# Substitutions in an antibody Fv modelled against a Treponema parvum P-II protein

A lysine in a loop, met by a cluster of acidic binder side chains, is the most distinctive residue of this largely helical site. The target is a nitrogen regulatory protein of the P-II family from Treponema parvum, and the binder is an antibody Fv. All structures and binding outcomes here come from computation, not experiment.

Target sequence: MPDTGDEKIKLRRLEIICSQSIAEDMLEGFKYKKIKCYTQFPSVMGSGYSVPKLGDSIWPQLNTMFIVYCTKDDAKKIRELITDLRKQYVGEGLACYVSKAKEW

Starting design: VH: QVQLQQSGAELMKPGASVKISCKSTGYELSLYRIEWIKQRPGHGLEWIGEIDPSDGETNYNEKFKGKATFTADTSSNTAYMQLSSLTFEDSAVYYCARLNRGYRGVIIEYWGQGTSVTVSS VL: DIVMTQSPSSLSASLGGRVTITCKASQDIKNKLGWYQHRPGKGPRLLIHYASRLQPGIPSRFSGGGSGRDYSFNISNLEPEDIATYYCLQLYSPPTFGGGTKLEIK

Predicted structure:
Amino acid sequence: MPDTGDEKIKLRRLEIICSQSIAEDMLEGFKYKKIKCYTQFPSVMGSGYSVPKLGDSIWPQLNTMFIVYCTKDDAKKIRELITDLRKQYVGEGLACYVSKAKEW
Amino acid sequence: QVQLQQSGAELMKPGASVKISCKSTGYELSLYRIEWIKQRPGHGLEWIGEIDPSDGETNYNEKFKGKATFTADTSSNTAYMQLSSLTFEDSAVYYCARLNRGYRGVIIEYWGQGTSVTVSS
Amino acid sequence: DIVMTQSPSSLSASLGGRVTITCKASQDIKNKLGWYQHRPGKGPRLLIHYASRLQPGIPSRFSGGGSGRDYSFNISNLEPEDIATYYCLQLYSPPTFGGGTKLEIK
Repeated sequence: MPDTGDEKIKLRRLEIICSQSIAEDMLEGFKYKKIKCYTQFPSVMGSGYSVPKLGDSIWPQLNTMFIVYCTKDDAKKIRELITDLRKQYVGEGLACYVSKAKEW
Repeated sequence: QVQLQQSGAELMKPGASVKISCKSTGYELSLYRIEWIKQRPGHGLEWIGEIDPSDGETNYNEKFKGKATFTADTSSNTAYMQLSSLTFEDSAVYYCARLNRGYRGVIIEYWGQGTSVTVSS
Repeated sequence: DIVMTQSPSSLSASLGGRVTITCKASQDIKNKLGWYQHRPGKGPRLLIHYASRLQPGIPSRFSGGGSGRDYSFNISNLEPEDIATYYCLQLYSPPTFGGGTKLEIK
């Protein structure tokens, strides 16, 4: 589709990695912010600043990951959602990385 | 710092209309829904409805349909509620508030200071 | 609409004492209930969210509990600044408030 307004099609890719305890709130937050298009990886292993989440007998927890391709405005909505959730889940892992994206 | 600053008190006559403003600072208005709440003396608090300033979507309490109209101006970071055909029952303090995400649901955490509307002949 | 029945409508208690306020919902609200402190001339202040979760910066002498339709709110070690009206609010459906409880310190 030809782009007739560059400021209307400024895509962002968000990579969100969070503990499984946060995942339900993230999904409901997407609904409230009208973020309809995302991909979820519901059980991923990871290690960071919190205890490891490897899904084994020593570290039984897992992370979830979301990938969102969206507008810049929707990315701002997601940033505010993440800010709100970090306030409620003190001490839990919630990471978000953003990059620019172009749809082919 | 998130703040909601409301317009000042209004003294109105029956049948008139009034428009209350709610200016947000410390965040972009388009990113959060704005709730409107009525407090009549002796009647507690009632939810009037909400607006999503990003697209103008509104949800009204059935009791206030036709009474209240919400708008938002994202360029001025200000939400508005207009009350029409004022009666004595519209005499109240009106609040705007911001809807936030909380644990397993939403919360209404940030409130304006309130706007007193007095309807008298 | 979900009706929130809050009791009592008013309370009088001594400094250092303890008070309990209750809200009963007309149906299960899945713990989606907040407790607010309201003083005239200011906006309501959120104290407790999700029935029992204390908001950041709120003293631990405030607490909440319950589930389903039946919820409670407690203030211990009452201080003069606790003079206010308290409301519950359900956010399971379109928001509805309890009738409020006016707290006075004697």

Binder residues are marked VH or VL and numbered sequentially along each chain. In the starting model, VH CDR-H2 surrounds that lysine, target Lys34, while CDR-H1 lies against target Lys76, Lys77 and Glu80. CDR-H3 spans the surface from target Asp25 to Tyr89. Each trial is compared with the parent sequence, the best design up to that point.

## Trial 1: VH Arg104→Glu

Against the parent sequence, the VH Arg104→Glu variant is predicted to bind far more weakly. The CDR-H3 arginine forms a salt bridge with target Glu24 and a backbone hydrogen bond to target Asp25, whereas the variant has no reliable pose. A carboxylate is probably repelled by these acids. The substitution is discarded.

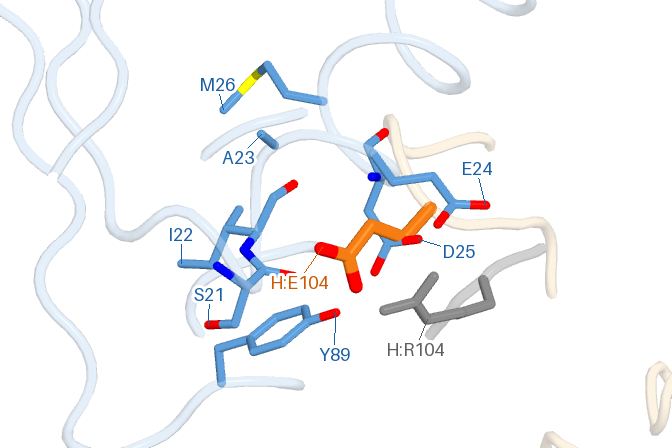
VH Arg104→Glu laid onto the parent pose near target Glu24 and Asp25, with the old side chain gray, the new one orange and target residues blue. The close-ups each come from a single predicted structure, whose polar contacts are dashed; only those that persist from model to model count as bonds in the text.

## Trial 2: VH Asn100→Ser and VH Arg104→Lys

Together, VH Asn100→Ser and VH Arg104→Lys seem to help predicted binding. The serine, like the asparagine, only grazes target Asp84. The lysine keeps the positive charge and the backbone hydrogen bond to target Asp25, but not the salt bridge to Glu24. VH Arg101 gains packing on target Asp84, and VH Tyr110 loses its hydrogen bond to target Lys87. These contacts do not clearly explain the gain or assign it to either substitution. Both enter the parent sequence.

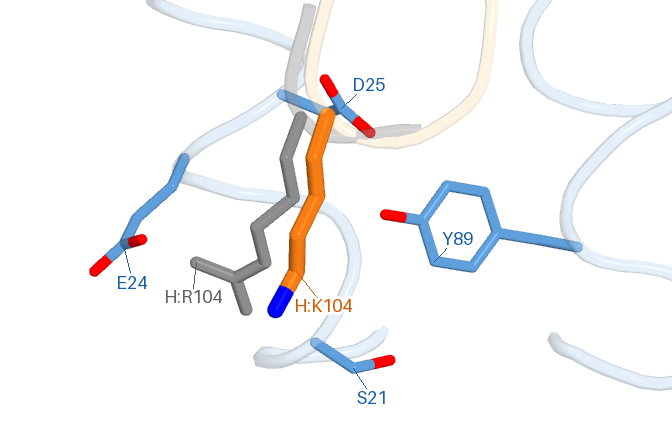
VH Arg104→Lys beside target Glu24 and Asp25.

## Trial 3: VH Asp55→Phe

The computed verdict on VH Asp55→Phe is greatly reduced binding. The CDR-H2 aspartate pairs with target Lys34, and with phenylalanine the complex cannot be placed with confidence. A bulky, uncharged ring likely suits this lysine poorly, and the aspartate stays.

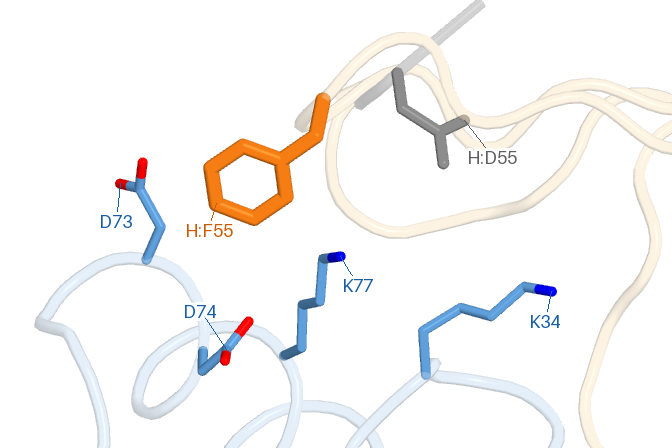
VH Asp55→Phe near target Lys34 and Lys77.

## Trial 4: VL His49→Ser

Checked in silico, VL His49→Ser looks like a downgrade. This framework histidine hydrogen-bonds to target Gln88 in the parent sequence, while serine makes only marginal contact, presumably because it is too short. Histidine is retained.

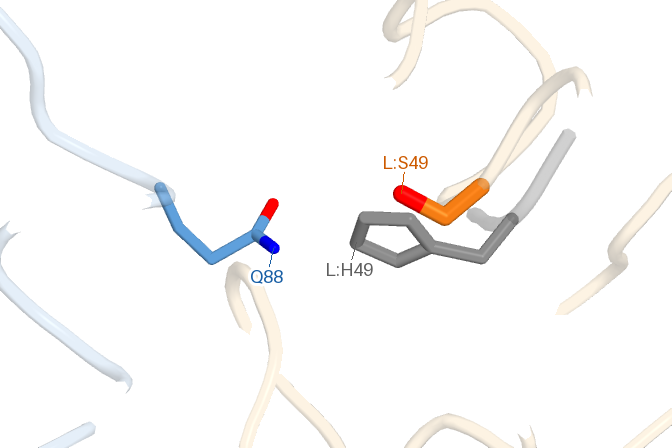
VL His49→Ser beside target Gln88.

## Trial 5: VH Leu31→Phe and VH Glu57→Ile

With VH Leu31→Phe and VH Glu57→Ile included, the binder is expected to track the parent sequence closely. Phenylalanine reproduces the leucine's backbone hydrogen bond to target Lys33 and its packing on target Lys76, Lys77 and Glu80. Isoleucine gives up the salt bridge to target Lys34, which gains a hydrogen bond from VH Ser54. A salt bridge also forms between VH Arg98 and target Asp84, while that between VH Glu28 and target Lys76 disappears. Gains and losses may cancel, and neither substitution is kept.

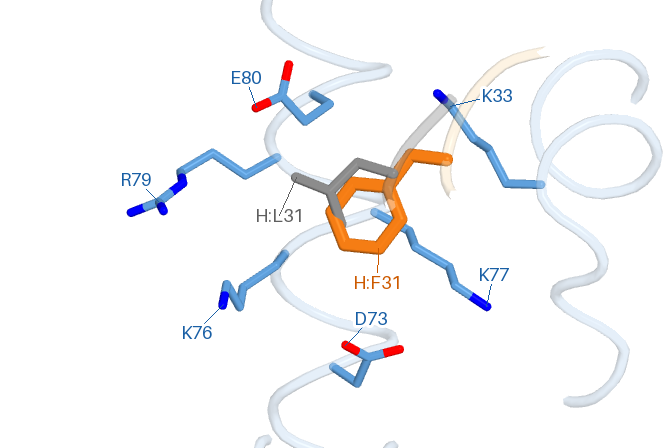
VH Leu31→Phe against target Lys76, Lys77 and Glu80.

## Trial 6: VH Ser54→Asn and VL Arg53→Leu

The variant with VH Ser54→Asn and VL Arg53→Leu is predicted to bind much more weakly than the parent sequence. The serine hydrogen-bonds to target Lys77, and the CDR-L2 arginine to the backbone of target Gln88. Leucine has no side-chain donor, and asparagine may crowd the serine's place, but no dependable pose emerges to separate the effects. Both are dropped.

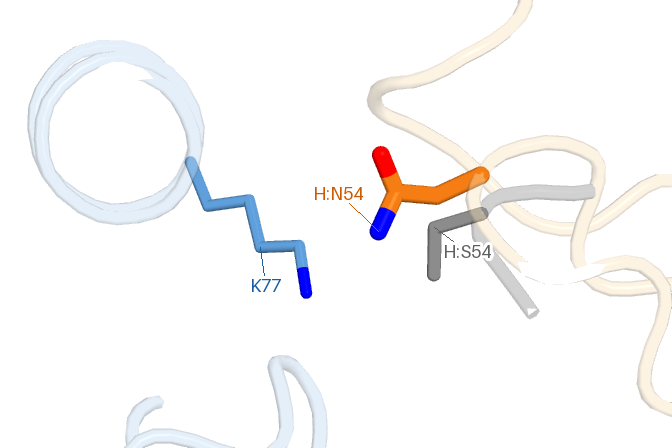
VH Ser54→Asn beside target Lys77.

## Trial 7: VH Arg101→Phe

VH Arg101→Phe seems not to matter for predicted binding. The CDR-H3 arginine forms salt bridges with target Asp25 and Glu28 and packs on target Glu28, Leu81, Asp84 and Leu85. Phenylalanine loses the salt bridges and packs on target Gly29, Tyr32, Lys33, Leu81 and Asp84. Ring packing, along with polar contacts that shift elsewhere, may offset the lost charge pairing. The parent sequence is unchanged.

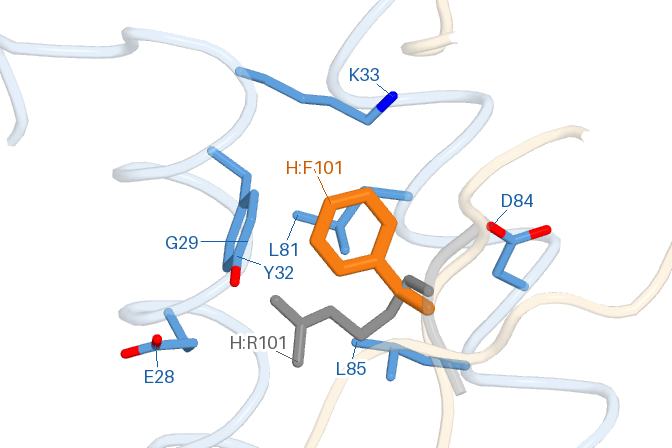
VH Arg101→Phe among target Glu28, Gly29, Tyr32 and Leu81.

## Trial 8: VH Arg101→Tyr

For VH Arg101→Tyr, the modelled result is improved binding. The arginine's salt bridges and its contacts with target Asp84 give way to a hydrogen bond with target Asp25 and packing on target Asp25, Glu28, Gly29, Tyr32, Leu81 and Leu85. Since phenylalanine only matches arginine, the advantage probably comes from combining a ring with a hydroxyl that reaches the acidic edge. Tyrosine joins the parent sequence.

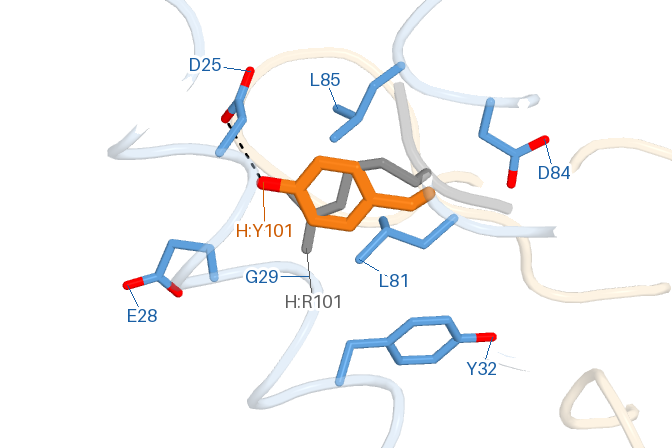
VH Arg101→Tyr among target Asp25, Gly29, Tyr32 and Leu81.

## Trial 9: VH Asp52→Phe

In the model, VH Asp52→Phe appears to be a step down. The CDR-H2 aspartate's salt bridge to target Lys34 is replaced by packing on target Lys33, Lys34 and Lys77. Contact with these lysines apparently does not repay the loss of charge pairing, and the substitution is set aside.

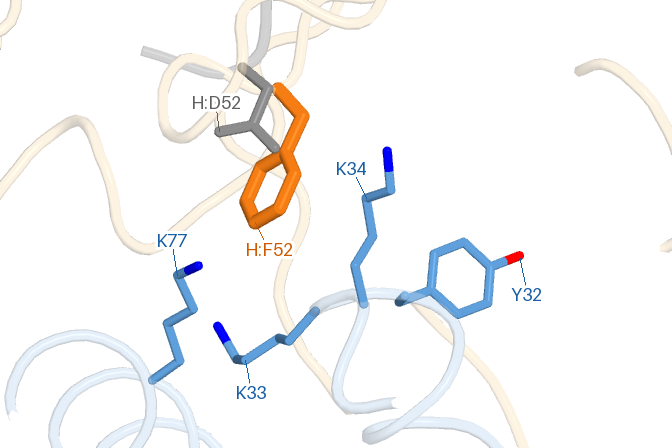
VH Asp52→Phe near target Lys33, Lys34 and Lys77.

## Trial 10: VH Tyr101→Asp

Carrying VH Tyr101→Asp, the binder is expected to underperform the parent sequence. Aspartate gains a salt bridge to target Lys33 but loses the hydrogen bond to target Asp25 and much of the ring's packing. It also sits close to the like charge of target Asp84, which plausibly adds to the cost. Tyrosine remains.

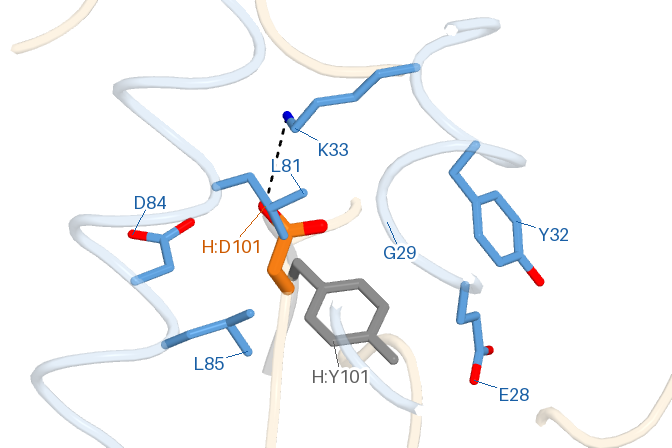
VH Tyr101→Asp near target Lys33, Leu81 and Asp84.

## Trial 11: VH Leu99→Gly

The VH Leu99→Gly variant is predicted to bind more tightly than the parent sequence. Glycine keeps the backbone hydrogen bond to target Tyr32 but loses the leucine's packing there, and VH Tyr101 leaves target Leu85. Elsewhere, VH Ile107 now packs on target Gln88, VL Gln55 hydrogen-bonds to that glutamine, and VL Pro56 packs on target Lys87. VH Arg33 also no longer sits close to the like charge of target Lys34. Removing the side chain may let CDR-H3 and the light chain settle closer to the target. Glycine is carried forward.

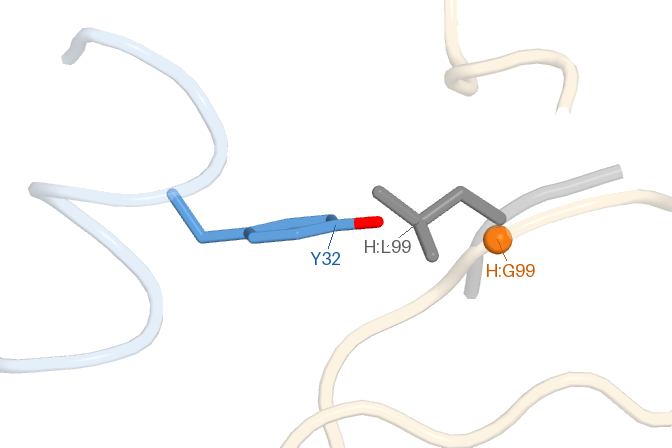
VH Leu99→Gly beside target Tyr32.

## Trial 12: VH Asp52→Lys and VH Tyr103→His

Combined, VH Asp52→Lys and VH Tyr103→His seem to hurt predicted binding severely. The binder adopts a different pose, in which position 52 pairs with target Glu28 instead of Lys34. Position 103 exchanges packing on target Gln88 and Tyr89 for hydrogen bonds to target Asp25. Charge reversal facing target Lys34 could drive the shift, although the histidine may contribute. Neither is kept.

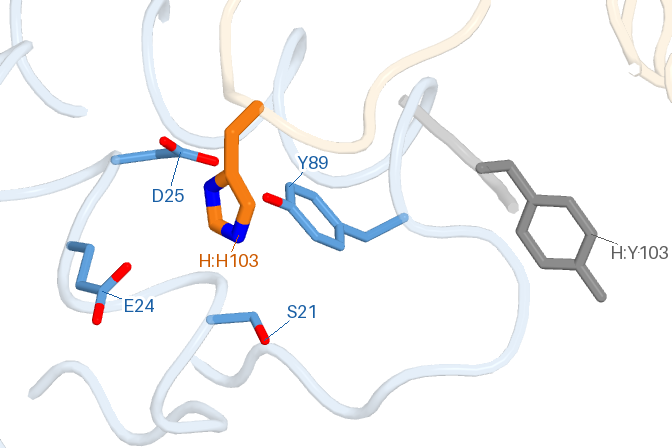
VH Tyr103→His near target Asp25 and Tyr89, with the parent binder laid onto the new pose.

## Trial 13: VH Arg33→Lys and VH Tyr101→Arg

The computed outcome of VH Arg33→Lys with VH Tyr101→Arg is reduced binding. In CDR-H1, lysine still packs on target Tyr32 but lacks the arginine's hydrogen bond to its backbone. At position 101, arginine packs only on target Glu28 and Tyr32, without its earlier salt bridges or the tyrosine's bond to target Asp25. The backbone bond from VH Gly99 to target Tyr32 also goes. The result agrees with trial 8, though either substitution could contribute, and both are discarded.

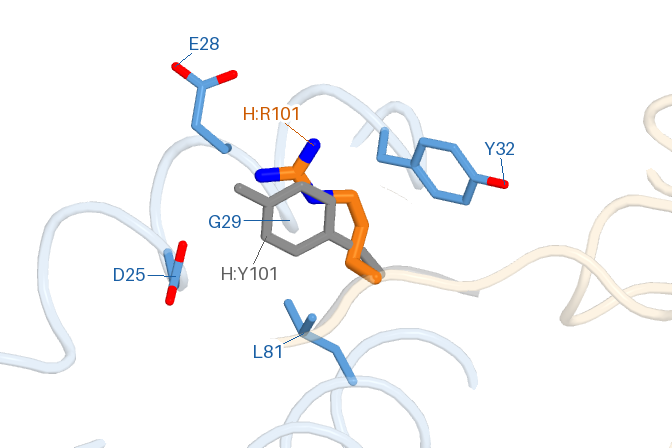
VH Tyr101→Arg near target Asp25, Glu28 and Tyr32.

## Trial 14: VH Glu109→Asp

Assessed computationally, VH Glu109→Asp makes no clear difference. The shorter CDR-H3 acid loses the salt bridge to target Lys87, and VL Pro56 stops packing on that lysine. These contacts appear to contribute little. The parent sequence keeps glutamate.

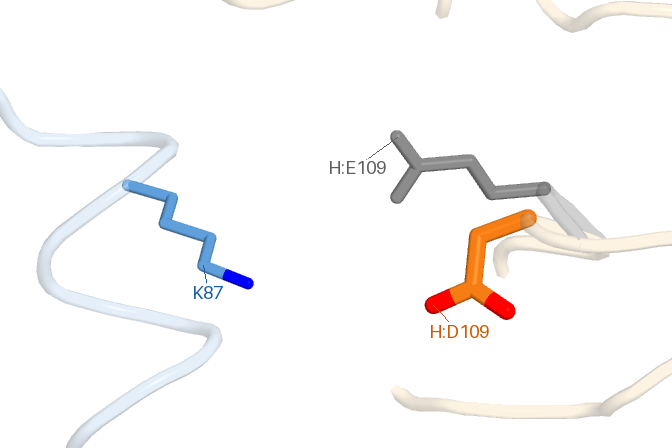
VH Glu109→Asp beside target Lys87.

## Trial 15: VH Asp52→Asn and VH Tyr101→Thr

With VH Asp52→Asn and VH Tyr101→Thr, the binder is expected to fall far short of the parent sequence. Asparagine removes a charge that pairs with target Lys34, and threonine removes the ring lying between target Asp25 and Leu81. The model finds no trustworthy pose. Either loss could be responsible, and neither substitution is adopted.

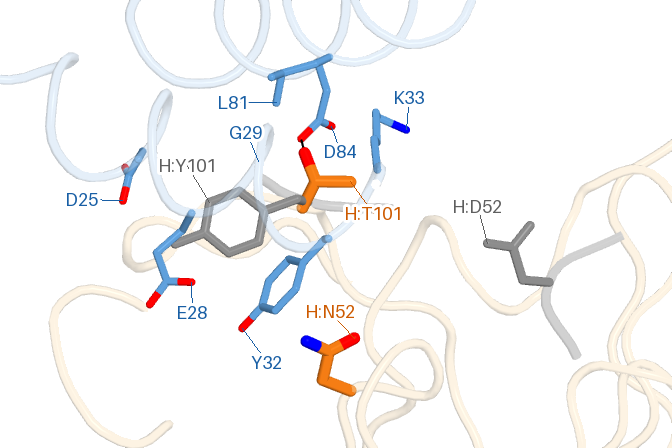
VH Tyr101→Thr and VH Asp52→Asn, with target Asp25, Tyr32, Lys33 and Leu81.

## Trial 16: VH Tyr101→Met and VH Ile107→Asn

Relative to the parent sequence, VH Tyr101→Met with VH Ile107→Asn is predicted to bind far more weakly. Methionine keeps much of the tyrosine's packing but not its hydrogen bond to target Asp25. Asparagine loses the isoleucine's contact with target Gln88, and the VL Gln55 and VL Pro56 contacts gained in trial 11 vanish too. New contacts, including a salt bridge from VH Lys104 to target Glu24, apparently do not compensate. The pair is dropped, its separate effects unresolved.

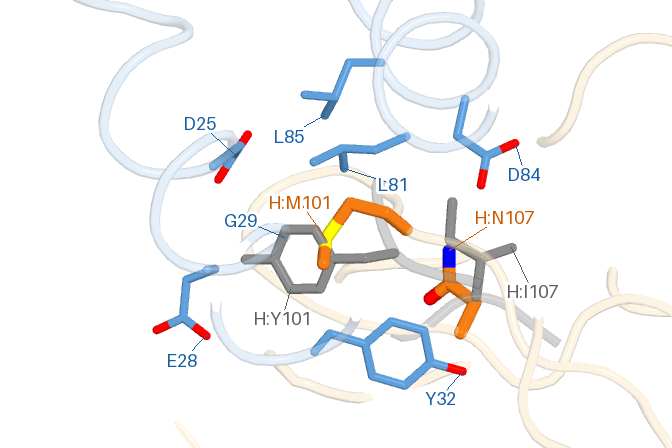
VH Tyr101→Met and VH Ile107→Asn, with target Asp25, Tyr32, Leu81 and Leu85.

## Trial 17: VH Glu28→Asp

VH Glu28→Asp seems to leave predicted binding about the same. The CDR-H1 glutamate forms a salt bridge with target Lys76, while the shorter aspartate holds no stable contact. As in trial 5, this bridge appears dispensable. The substitution is not carried forward.

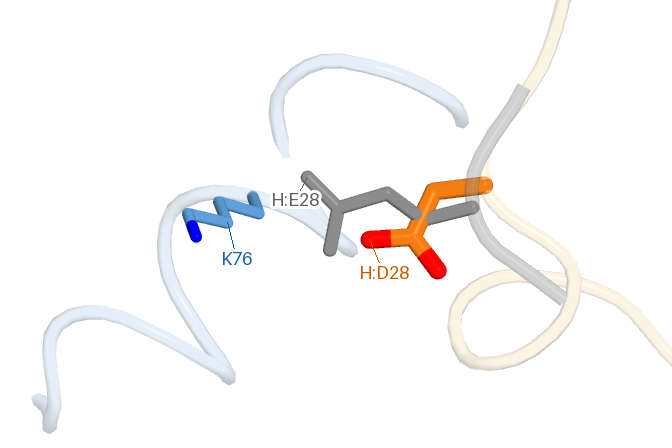
VH Glu28→Asp beside target Lys76.

## Trial 18: VH Leu31→Arg and VH Gly102→Ser

The modelled verdict on VH Leu31→Arg with VH Gly102→Ser is sharply reduced binding. Arginine keeps the leucine's contacts and adds a salt bridge to target Asp73, but brings positive charge close to target Lys76. Serine packs on target Asp84 and hydrogen-bonds to its backbone, where glycine only brushes the target. Meanwhile, VH Tyr101 loses target Leu81 and VH Ile107 loses target Gln88. Repulsion, a displaced CDR-H3 or both may outweigh the new bonds. Neither substitution is retained.

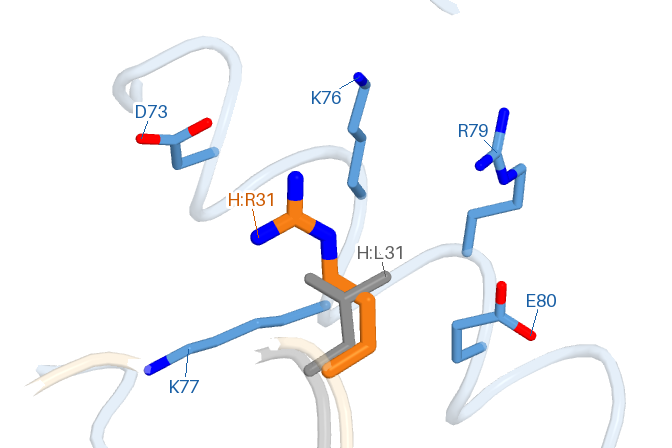
VH Leu31→Arg among target Asp73, Lys76, Lys77 and Glu80.

## The resulting design

The best design is the parent sequence from trial 11, carrying VH Leu99→Gly, Asn100→Ser, Arg101→Tyr and Arg104→Lys, all in CDR-H3. It is predicted to bind far better than the start, with a confidently modelled interface.

Final design: VH: QVQLQQSGAELMKPGASVKISCKSTGYELSLYRIEWIKQRPGHGLEWIGEIDPSDGETNYNEKFKGKATFTADTSSNTAYMQLSSLTFEDSAVYYCARGSYGYKGVIIEYWGQGTSVTVSS VL: DIVMTQSPSSLSASLGGRVTITCKASQDIKNKLGWYQHRPGKGPRLLIHYASRLQPGIPSRFSGGGSGRDYSFNISNLEPEDIATYYCLQLYSPPTFGGGTKLEIK

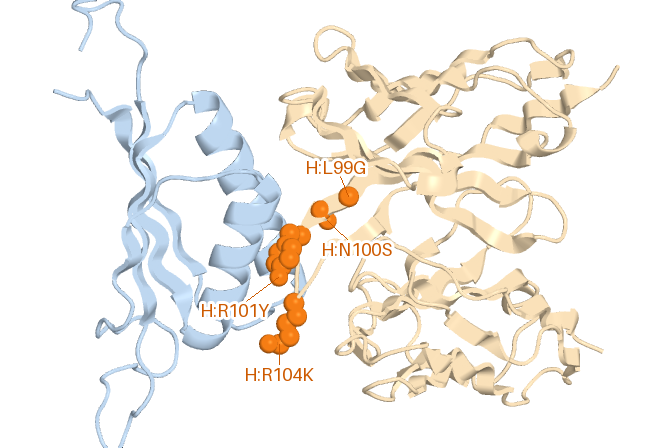
The whole final complex, with the target pale blue, the binder pale orange and side chains that differ from the start as orange spheres.

## What the predictions favor

At the center of the site, the predictions favor tyrosine at VH 101, packing on target Gly29, Tyr32 and Leu81 while hydrogen-bonding to target Asp25. Glycine is preferred to leucine at VH 99, where the backbone still bonds to target Tyr32. Around target Lys34, they favor aspartates at VH 52 and 55. Near target Glu24 and Asp25, both favorable designs and the start keep a basic residue at VH 104.

Target Gln88 appears best served by keeping VH Ile107, VL Gln55 and VL His49. The evidence for VH Leu31, Arg33, Ser54, Gly102, Tyr103 and Ile107, and for VL Arg53, comes from paired substitutions and is less certain. The salt bridges from VH Glu28, Glu57 and Glu109 seem more expendable.

The predictions disfavor acids at VH 101 or 104, phenylalanine in place of either CDR-H2 aspartate, and serine at VL 49. A new salt bridge is no assurance of better predicted binding, especially when it comes with a nearby like charge or lost CDR-H3 packing.